Engineer: The target is dTDP-4-dehydrorhamnose 3,5-epimerase from Micrococcales: MLPIMEIIETSIAGLIMFRPTPHRDERGYFARSLDVNYLRQAGIDPAGFVQENQSRSYQGVIRGLHGRSGGGEAKLVRCAHGAVLDIAIDARPGSPTFGKMETFLLDDQVCTQVYIPRGFLHGYQALTSVTDFIYRIDDFYGPDEDVTVNYLDPDLAVPWPAPITVVSERDRAAGSWADYSASLTL

The starting minibinder is: GKEFVDYILLYKDKEIHRIRIYVGDPDYLLGFFADHLKKRIEALKLKENIIIKVEAYGYKLSKEAIKNAFKELGAKVKVEIIEKEKR

Backbone model:
């Protein structure tokens, strides 16, 4: 019997998938997208999520790689329309998986969500003509804490699956993983 | 359990690149990851002793699809396909 929501740990501690069981019929499907009880089962305090954001992106668009200094922010992410390749990179100082990357196909068919702990870098590439990407964060916006790392960094070598179409000026101008990771030891 | 596919690039028996993808359909991004690894090999100017391991956890792999996706890499690259149980 499949659960309403499956909690799936990755090989990076604290990086967790939530995979629903969609109920399908001739109208489409119904899937649970948020259930605070499943967050609590995974050890995640649902009261901490204070903002929810949505971005619309066209095919080939990349957003990232983004992080937050000063203790970071956690994210709960999903693709509400279309599909993206989602990228999470462990940048927690002292982590046994520091610098490790996991990738996720997030879409509106399987409806998988990912919890990304504080201290990660995050980004995604839109794979369908239109995507709607939804995420909750557990901290308020702090402009002086924004971190960017270059999406084409040769050490990270993120495996962007589609031709790149549009990337913001800020993301194109981002510094290297080498510089960012060195700054975390200071 | 976990269901994922690892695409692992080894050069002279050392792992130099790894892509882990959590998907419901293991073939969905196969062509894109093959192209990515081809570009990585070219950018690093790797010539011989190149192994690509495709390790599928909890998936049944199409051996023919995987070999076709990596066909353009030619004889300089060995492709190893490994099916494992969920972790």
């Amino acid at each position: 019997m499949l659960p309403i929501m499956e909690i799936i740990e990755t090989s990076i501690a604290g990086l967790i998938m939530f995979r629903p069981t969609p109920h399908r019929d001739e109208r489409g499907y119904f899937a649970r997208s948020l259930d605070v009880n499943y967050l609590r089962q995974a050890g995640i305090d649902p009261a901490g999520f204070v903002q929810e954001n949505q971005s619309r992106s066209y095919q080939g668009v990349i957003r990232g790689l983004h992080g937050r200094s000063g203790g970071g922010e956690a994210k709960l992410v999903r693709c509400a329309h279309g599909a993206v390749l989602d990228i999470a990179i462990d940048a927690r100082p002292g982590s046994p998986t520091f610098g490790k990357m996991e990738t996720f196909l997030l879409d509106d068919q399987v409806c998988t969500q990912v919890y990304i702990p504080r201290g990660f870098l995050h980004g995604y590439q839109a794979l369908t003509s239109v995507t709607d990407f939804i995420y909750r964060i557990d901290d308020f916006y702090g402009p002086d804490e924004d971190v960017t790392v270059n999406y084409l960094d040769p050490d990270l070598a993120v495996p962007w699956p589609a031709p790149i179409t549009v990337v913001s000026e800020r993301d194109r101008a981002a510094g290297s993983w080498a510089d960012y990771s060195a700054s975390l030891t200071l | 359990g976990k269901e994922f596919v690892d695409y692992i690039l080894l050069y002279k028996d050392k792992e130099i690149h790894r892509i882990r993808i959590y998907v419901g359909d293991p073939d969905y991004l196969l062509g894109f990851f093959a192209d990515h690894l081809k570009k990585r090999i070219e950018a690093l100017k790797l010539k011989e002793n190149i192994i690509i391991k495709v390790e599928a956890y909890g998936y049944k792999l199409s051996k023919e699809a995987i070999k076709n996706a990596f066909k353009e890499l030619g004889a300089k690259v060995k492709v190893e396909i490994i099916e494992k149980e969920k972790r």

Analyst: All structures and binding changes here are computed predictions, unconfirmed by measurement.

Engineer: The first round is Lys2Ser/Arg40Val. The binder's loop residue Lys2 lies along target Ile8, Glu9 and Thr10, while helix residue Arg40 touches Ala157 and hydrogen-bonds to Pro154's backbone. Favourable or unfavourable?

Analyst: Strongly unfavourable in prediction, with no reliable bound pose. The shorter side chains may not reach those partners.

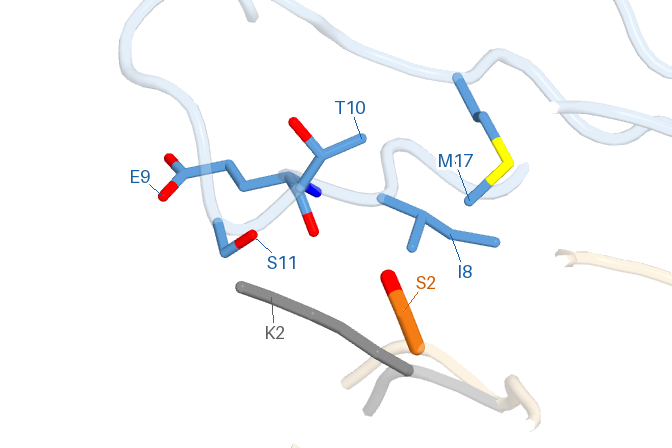
Lys2Ser overlaid on the earlier pose near Glu9 and Thr10, with the old side chain gray, the new orange and the target blue. Only one of the repeated predictions is pictured each time, with dashes for its possible hydrogen bonds; the text goes by what most predictions agree on, which may be fewer bonds.

Engineer: Take Arg20Tyr/Arg87Trp. Arg20, on the binder's second strand, hydrogen-bonds to target Ser11 and Thr103 and rests against Glu102; Arg87 has no lasting contact. Is binding predicted to drop?

Analyst: Yes, sharply, and the placement is uncertain. Losing a positive charge beside Glu102 may contribute.

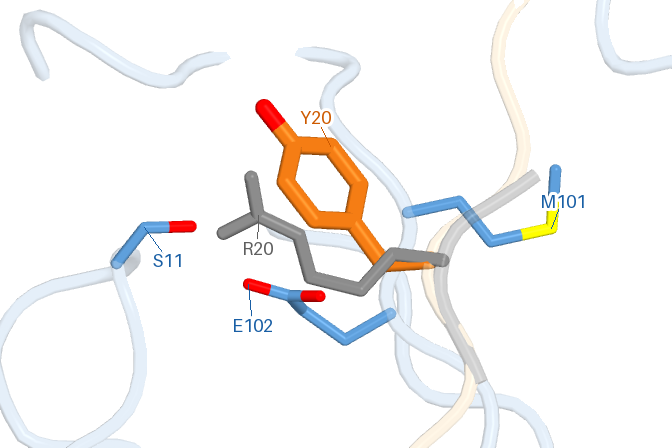
Arg20Tyr overlaid on the earlier pose near target Ser11 and Glu102.

Engineer: On that strand, His17 touches target Ala157 and Ile19 touches Pro159. Is His17Leu/Ile19Lys likely to be stickier?

Analyst: No, it's predicted to be far less sticky, without a dependable pose. Lysine's charge probably suits the nonpolar proline poorly, though either substitution could be responsible.

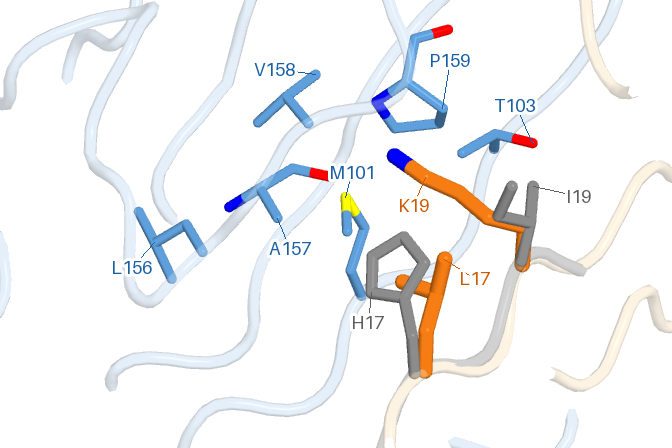
His17Leu/Ile19Lys overlaid on the earlier pose near target Ala157 and Pro159.

Engineer: What does Val23Ile/Glu85Lys do to affinity? Both are in binder loops: Val23 meets target Leu105, and Glu85 has no stable partner.

Analyst: Predicted affinity falls, and the pose is unresolved. Isoleucine may be too bulky beside Leu105.

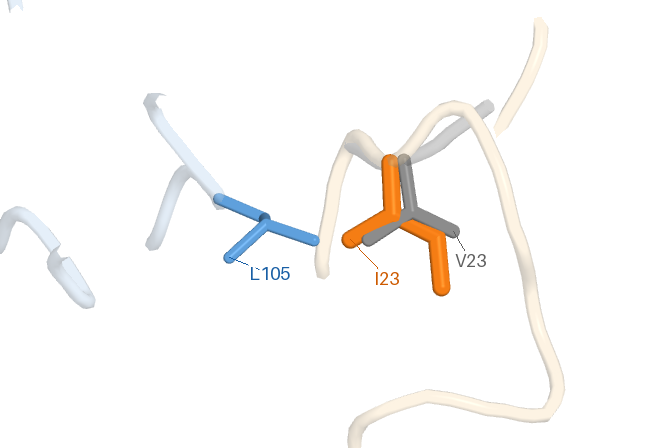
Val23Ile beside target Leu105.

Engineer: Binder Tyr22 covers target Thr10, Met17, Glu102 and Phe104, hydrogen-bonds to Glu102, and pairs its backbone with Thr103 and Leu105. Arg87 makes no steady contact. Does Tyr22Ile/Arg87Leu retain, exceed or fall short of the starting binding?

Analyst: It's predicted to fall far short, with no trustworthy pose. Isoleucine lacks the broad ring and hydroxyl that this patch seems to favor.

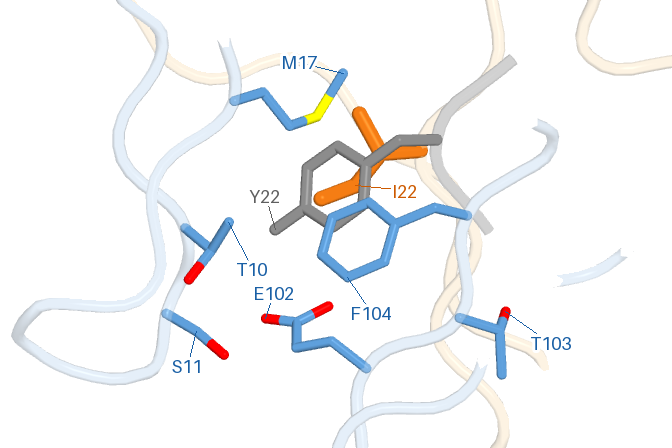
Tyr22Ile among target Thr10, Met17, Glu102 and Phe104.

Engineer: Is His17Gln/Ile21Trp favourable? Binder His17 touches target Ala157, and strand residue Ile21 sits against Thr103, Phe104 and Leu105.

Analyst: It's predicted to be very unfavourable, and doesn't settle convincingly on the target. Tryptophan may overcrowd the space between the paired strands.

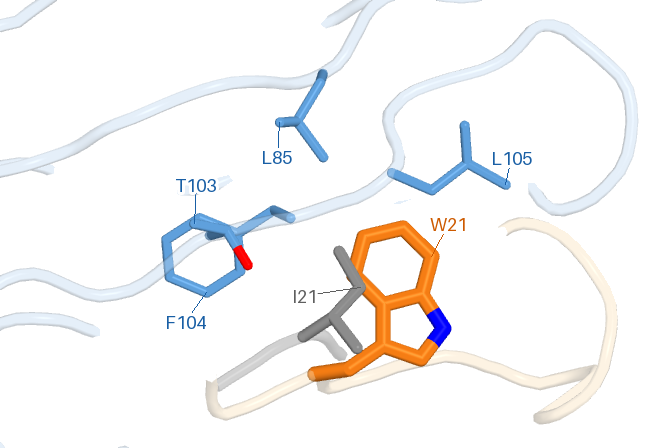
Ile21Trp near target Thr103, Phe104 and Leu105.

Engineer: Suppose Ile21Thr/His36Tyr goes in, changing that same strand position and a helix residue resting on target Pro159. Does binding drop?

Analyst: No, it's predicted to rise greatly, making this the best design so far. Thr21 hydrogen-bonds to target Thr103, Tyr36 keeps the Pro159 contact, and binder Tyr22 gains a bond to Ser11's backbone, although Lys2 leaves Ile8. A smaller strand residue and a larger ring against proline could both help.

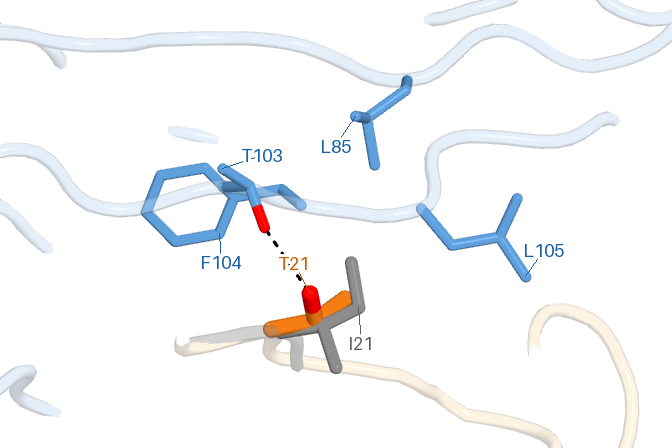
Ile21Thr near target Thr103, Phe104 and Leu105.

Engineer: Building on that, is Arg20Asp/Phe32Met stickier? Binder Arg20 keeps its target partners but lies near the like-charged Lys100. Phe32, on the helix, contacts Leu127, Pro161 and Ala162.

Analyst: No, much less sticky is the prediction, and the pose is doubtful. Aspartate might suit Lys100 but repel Glu102, while methionine gives up a flat packing surface.

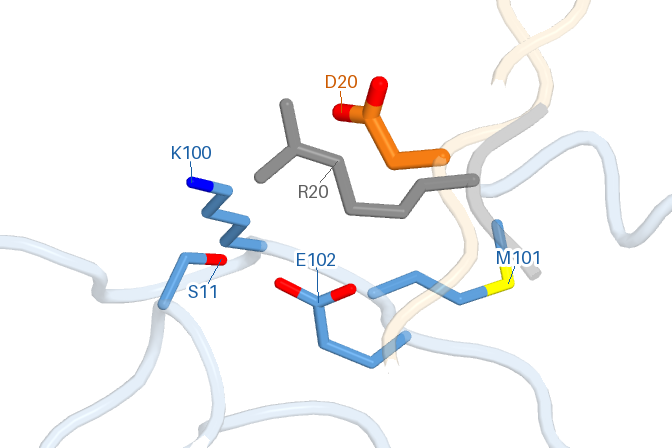
Arg20Asp overlaid on the earlier pose near target Lys100 and Glu102.

Engineer: How does affinity respond to Thr21Glu/Arg40Tyr? Binder Thr21 bonds to target Thr103, and Arg40 now only grazes Ala157.

Analyst: Predicted affinity plunges, with no credible pose. Glutamate would probably bury a charge near the target's leucines.

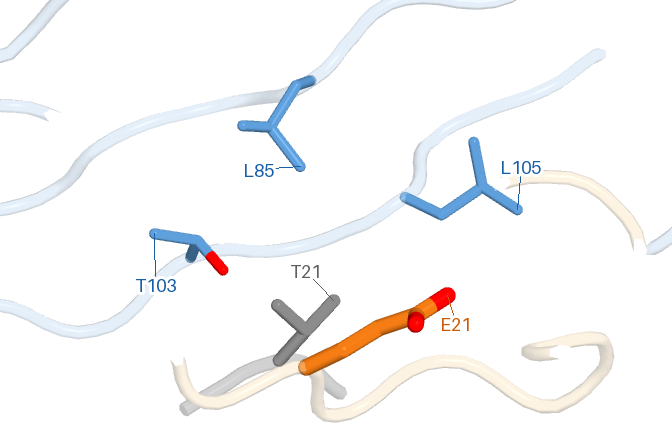
Thr21Glu overlaid on the earlier pose near target Leu85, Thr103 and Leu105.

Engineer: Tyr22Arg/Gly24Ile replaces the binder tyrosine over target Met17 and Phe104, and a loop glycine brushing Val110. How does it compare with the best design so far?

Analyst: It falls well short in prediction, and its position is unclear. Again the ring is lost, and isoleucine may strain a loop that relies on glycine's flexibility.

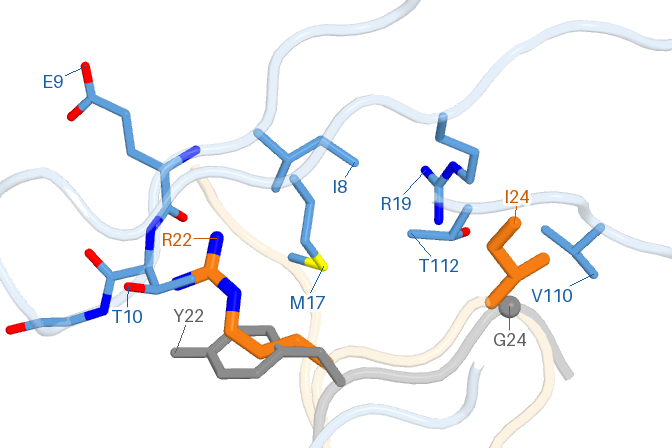
Tyr22Arg/Gly24Ile overlaid on the earlier pose near target Met17, Arg19 and Val110.

Engineer: What about Thr21Val/Lys39Arg? Binder Thr21 bonds to target Thr103, and helix residue Lys39 skims Pro163.

Analyst: The prediction is favourable, and both substitutions carry forward. Val21 meets target Phe104, and Arg39 lightly spans Trp160 through Pro163. The Thr103 bond goes, as do both bonds to Ser11 and Arg20's backbone pairing, so contacts don't readily explain the gain. Valine's fit suggests that compactness matters more than the hydroxyl.

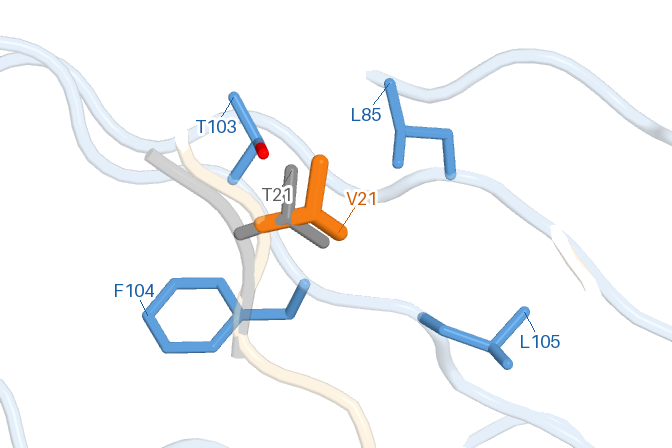
Thr21Val near target Thr103 and Phe104.

Engineer: With Val23Ile/Arg39Lys, binder Val23 on target Leu105 grows, and Arg39 beside Trp160 through Pro163 reverts. Is a drop expected?

Analyst: Yes, a steep predicted drop, without a reliable pose. Both Ile23 variants fare poorly, hinting at crowding, but losing arginine may also matter.

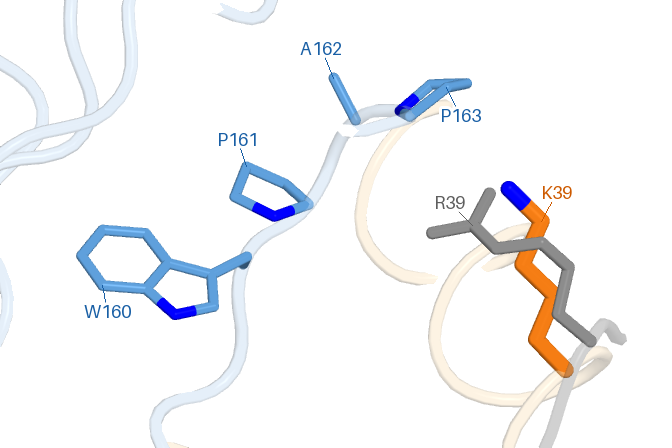
Arg39Lys beside target Trp160 through Pro163.

Engineer: Would Gly24Asp/Arg39Lys be stickier? It pairs that reversion with replacing the binder glycine that skirts target Arg19 and Val110.

Analyst: No, it's modelled as far less sticky, with uncertain placement. Any attraction to Arg19 seems insufficient; the loop may need glycine, or the helix arginine.

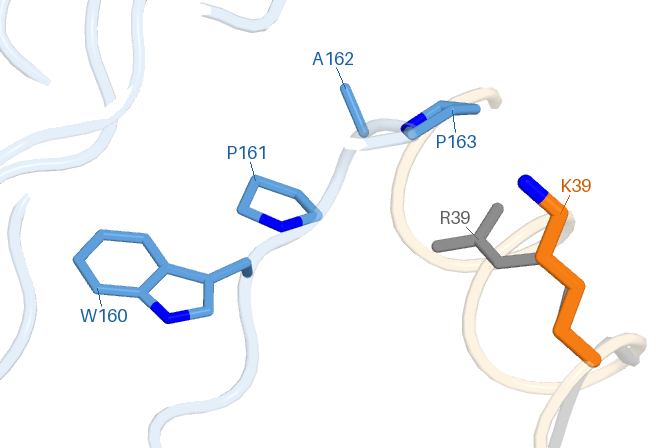
Arg39Lys overlaid on the earlier pose beside target Trp160 through Pro163.

Engineer: Describe the effect of Arg20Glu/Tyr28Leu. Binder Arg20 now has just a backbone bond to target Thr103, while helix residue Tyr28 covers Ala83 and Leu105.

Analyst: Predicted affinity falls heavily, and no pose is convincing. Glutamate could repel target Glu102, and leucine may cover less of the nonpolar patch.

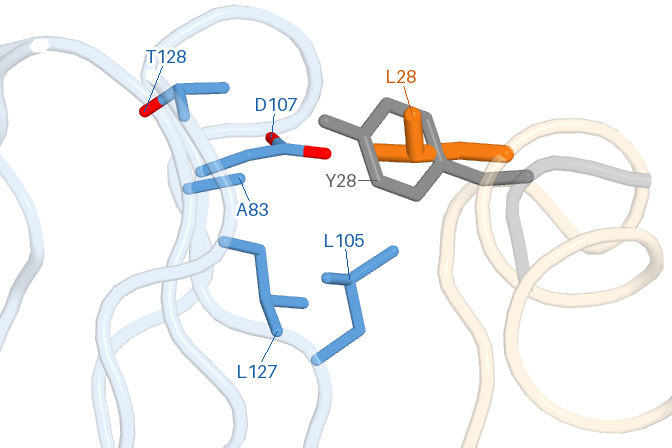
Tyr28Leu near target Ala83 and Leu105.

Engineer: Binder Glu3 forms a salt bridge with target Arg19, and helix residue Phe33 contacts Leu85, Pro159 and Pro161. Does Glu3Tyr/Phe33Leu retain binding?

Analyst: It's predicted to fall far short, with the pose in doubt. Losing the charge pair, the aromatic ring or both could explain that.

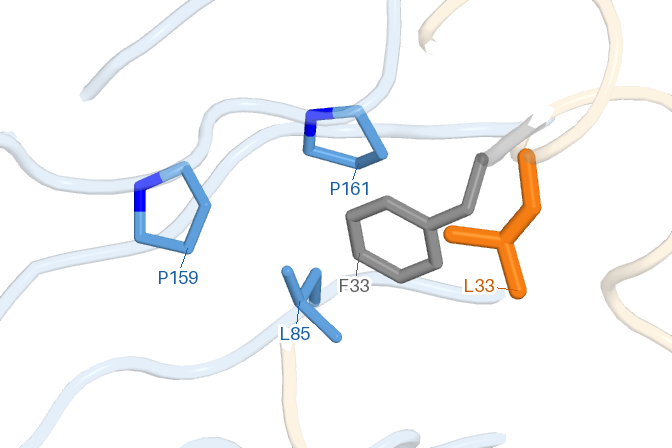
Phe33Leu among target Leu85, Pro159 and Pro161.

Engineer: Is His17Gln/Val23Ala favourable? Binder His17 now lacks a steady partner, and Val23 still meets target Leu105.

Analyst: Favourable, by prediction, so it becomes the best design so far. Gln17 hydrogen-bonds to target Ala157's backbone, and Ala23 still reaches Leu105. Binder Arg20, Tyr22 and Arg39 gain bonds to the backbones of Thr103, Ser11 and Trp160, respectively, while Val21 leaves Phe104. Alanine may let the strand settle better. Gln17's presence here also suggests that tryptophan drove the earlier His17Gln/Ile21Trp loss.

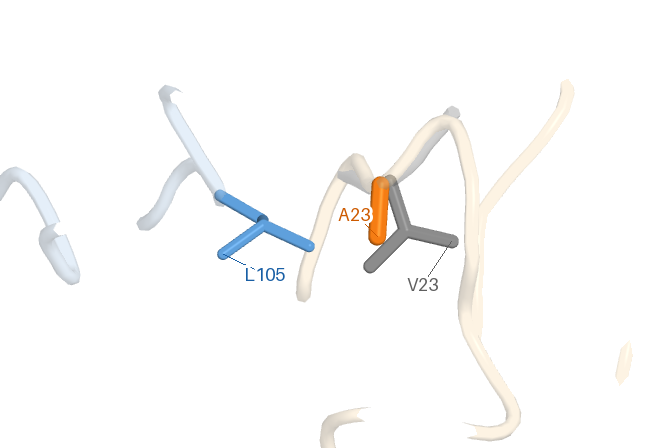
Val23Ala beside target Leu105.

Engineer: Consider Tyr28His/Phe32Trp. Binder Tyr28 covers target Ala83 and Leu105, and Phe32 meets Leu127, Pro161 and Ala162. Does binding drop?

Analyst: Yes, the predicted drop is large. His28 only brushes target Leu105 and Asp107, while Trp32 keeps the same partners. Binder Tyr36 and Arg39 gain packing, but Gln17's bond, Arg20's backbone pairing and Phe33's contact with Pro159 disappear. The altered rings may shift the helix and disturb the strand.

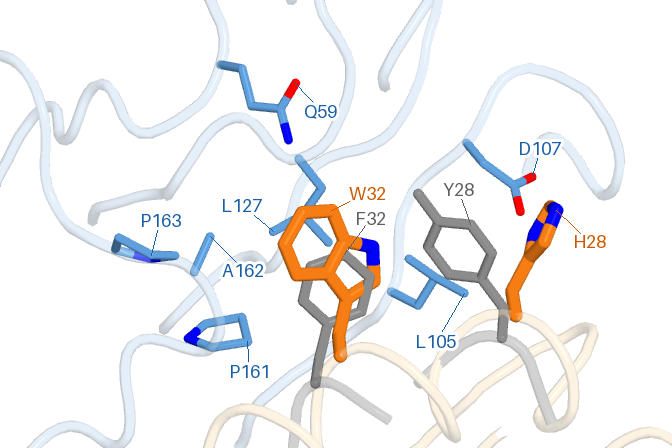
Tyr28His/Phe32Trp near target Leu105, Asp107, Leu127 and Pro161.

Engineer: Is Lys2Glu/Glu48Lys stickier? Binder Lys2 touches target Glu9 and Thr10, bonding to the latter's backbone; loop residue Glu48 has no lasting contact.

Analyst: It's predicted to be about unchanged, and isn't kept. Glu2 shifts to target Thr10 and Ser11, bonding to Ser11's backbone, and Lys48 finds no steady partner. One backbone bond apparently replaces another.

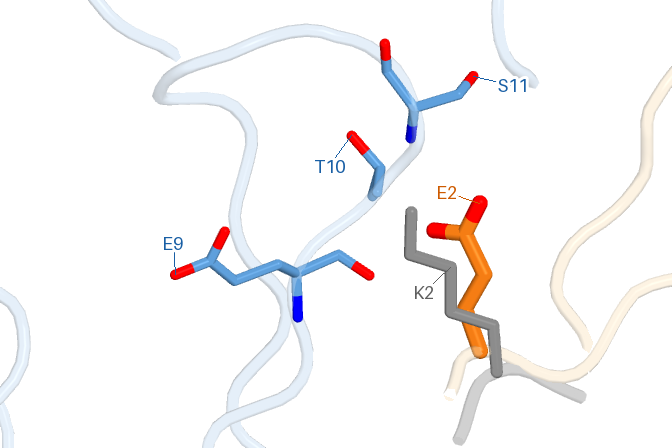
Lys2Glu near target Glu9, Thr10 and Ser11.

Engineer: Which design is best overall?

Analyst: The one carrying His17Gln/Ile21Val/Val23Ala/His36Tyr/Lys39Arg, with a confidently modelled interface and far better predicted binding than the start: GKEFVDYILLYKDKEIQRIRVYAGDPDYLLGFFADYLKRRIEALKLKENIIIKVEAYGYKLSKEAIKNAFKELGAKVKVEIIEKEKR

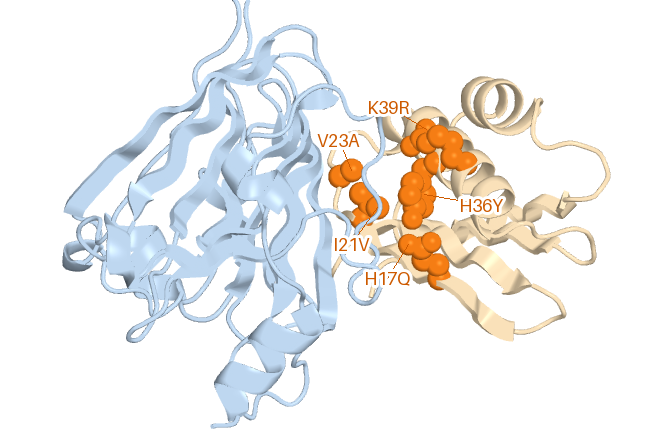
The final complex, with the target pale blue, the binder pale orange and the changed side chains as orange spheres.

Engineer: What does this target want from a binder?

Analyst: The predictions favor a strand pairing with target Thr103 and Leu105, carrying Tyr22 over Met17 and Phe104, with compact residues at binder positions 21 and 23 and glycine at 24. They favor aromatic Tyr28, Phe32, Phe33 and Tyr36 on the helix, plus nonpolar Ile19, against the target's leucines and prolines. Around these, binder Gln17 and Arg39 bond to exposed target backbone, Glu3 pairs with Arg19, and position 2 accepts lysine or glutamate.

They disfavor replacing binder Arg20 or Tyr22, bulk at 21 or 23, charge at 19 or 21, and trimming the helix's rings. Since every round changes a pair of residues, these individual preferences remain inferences.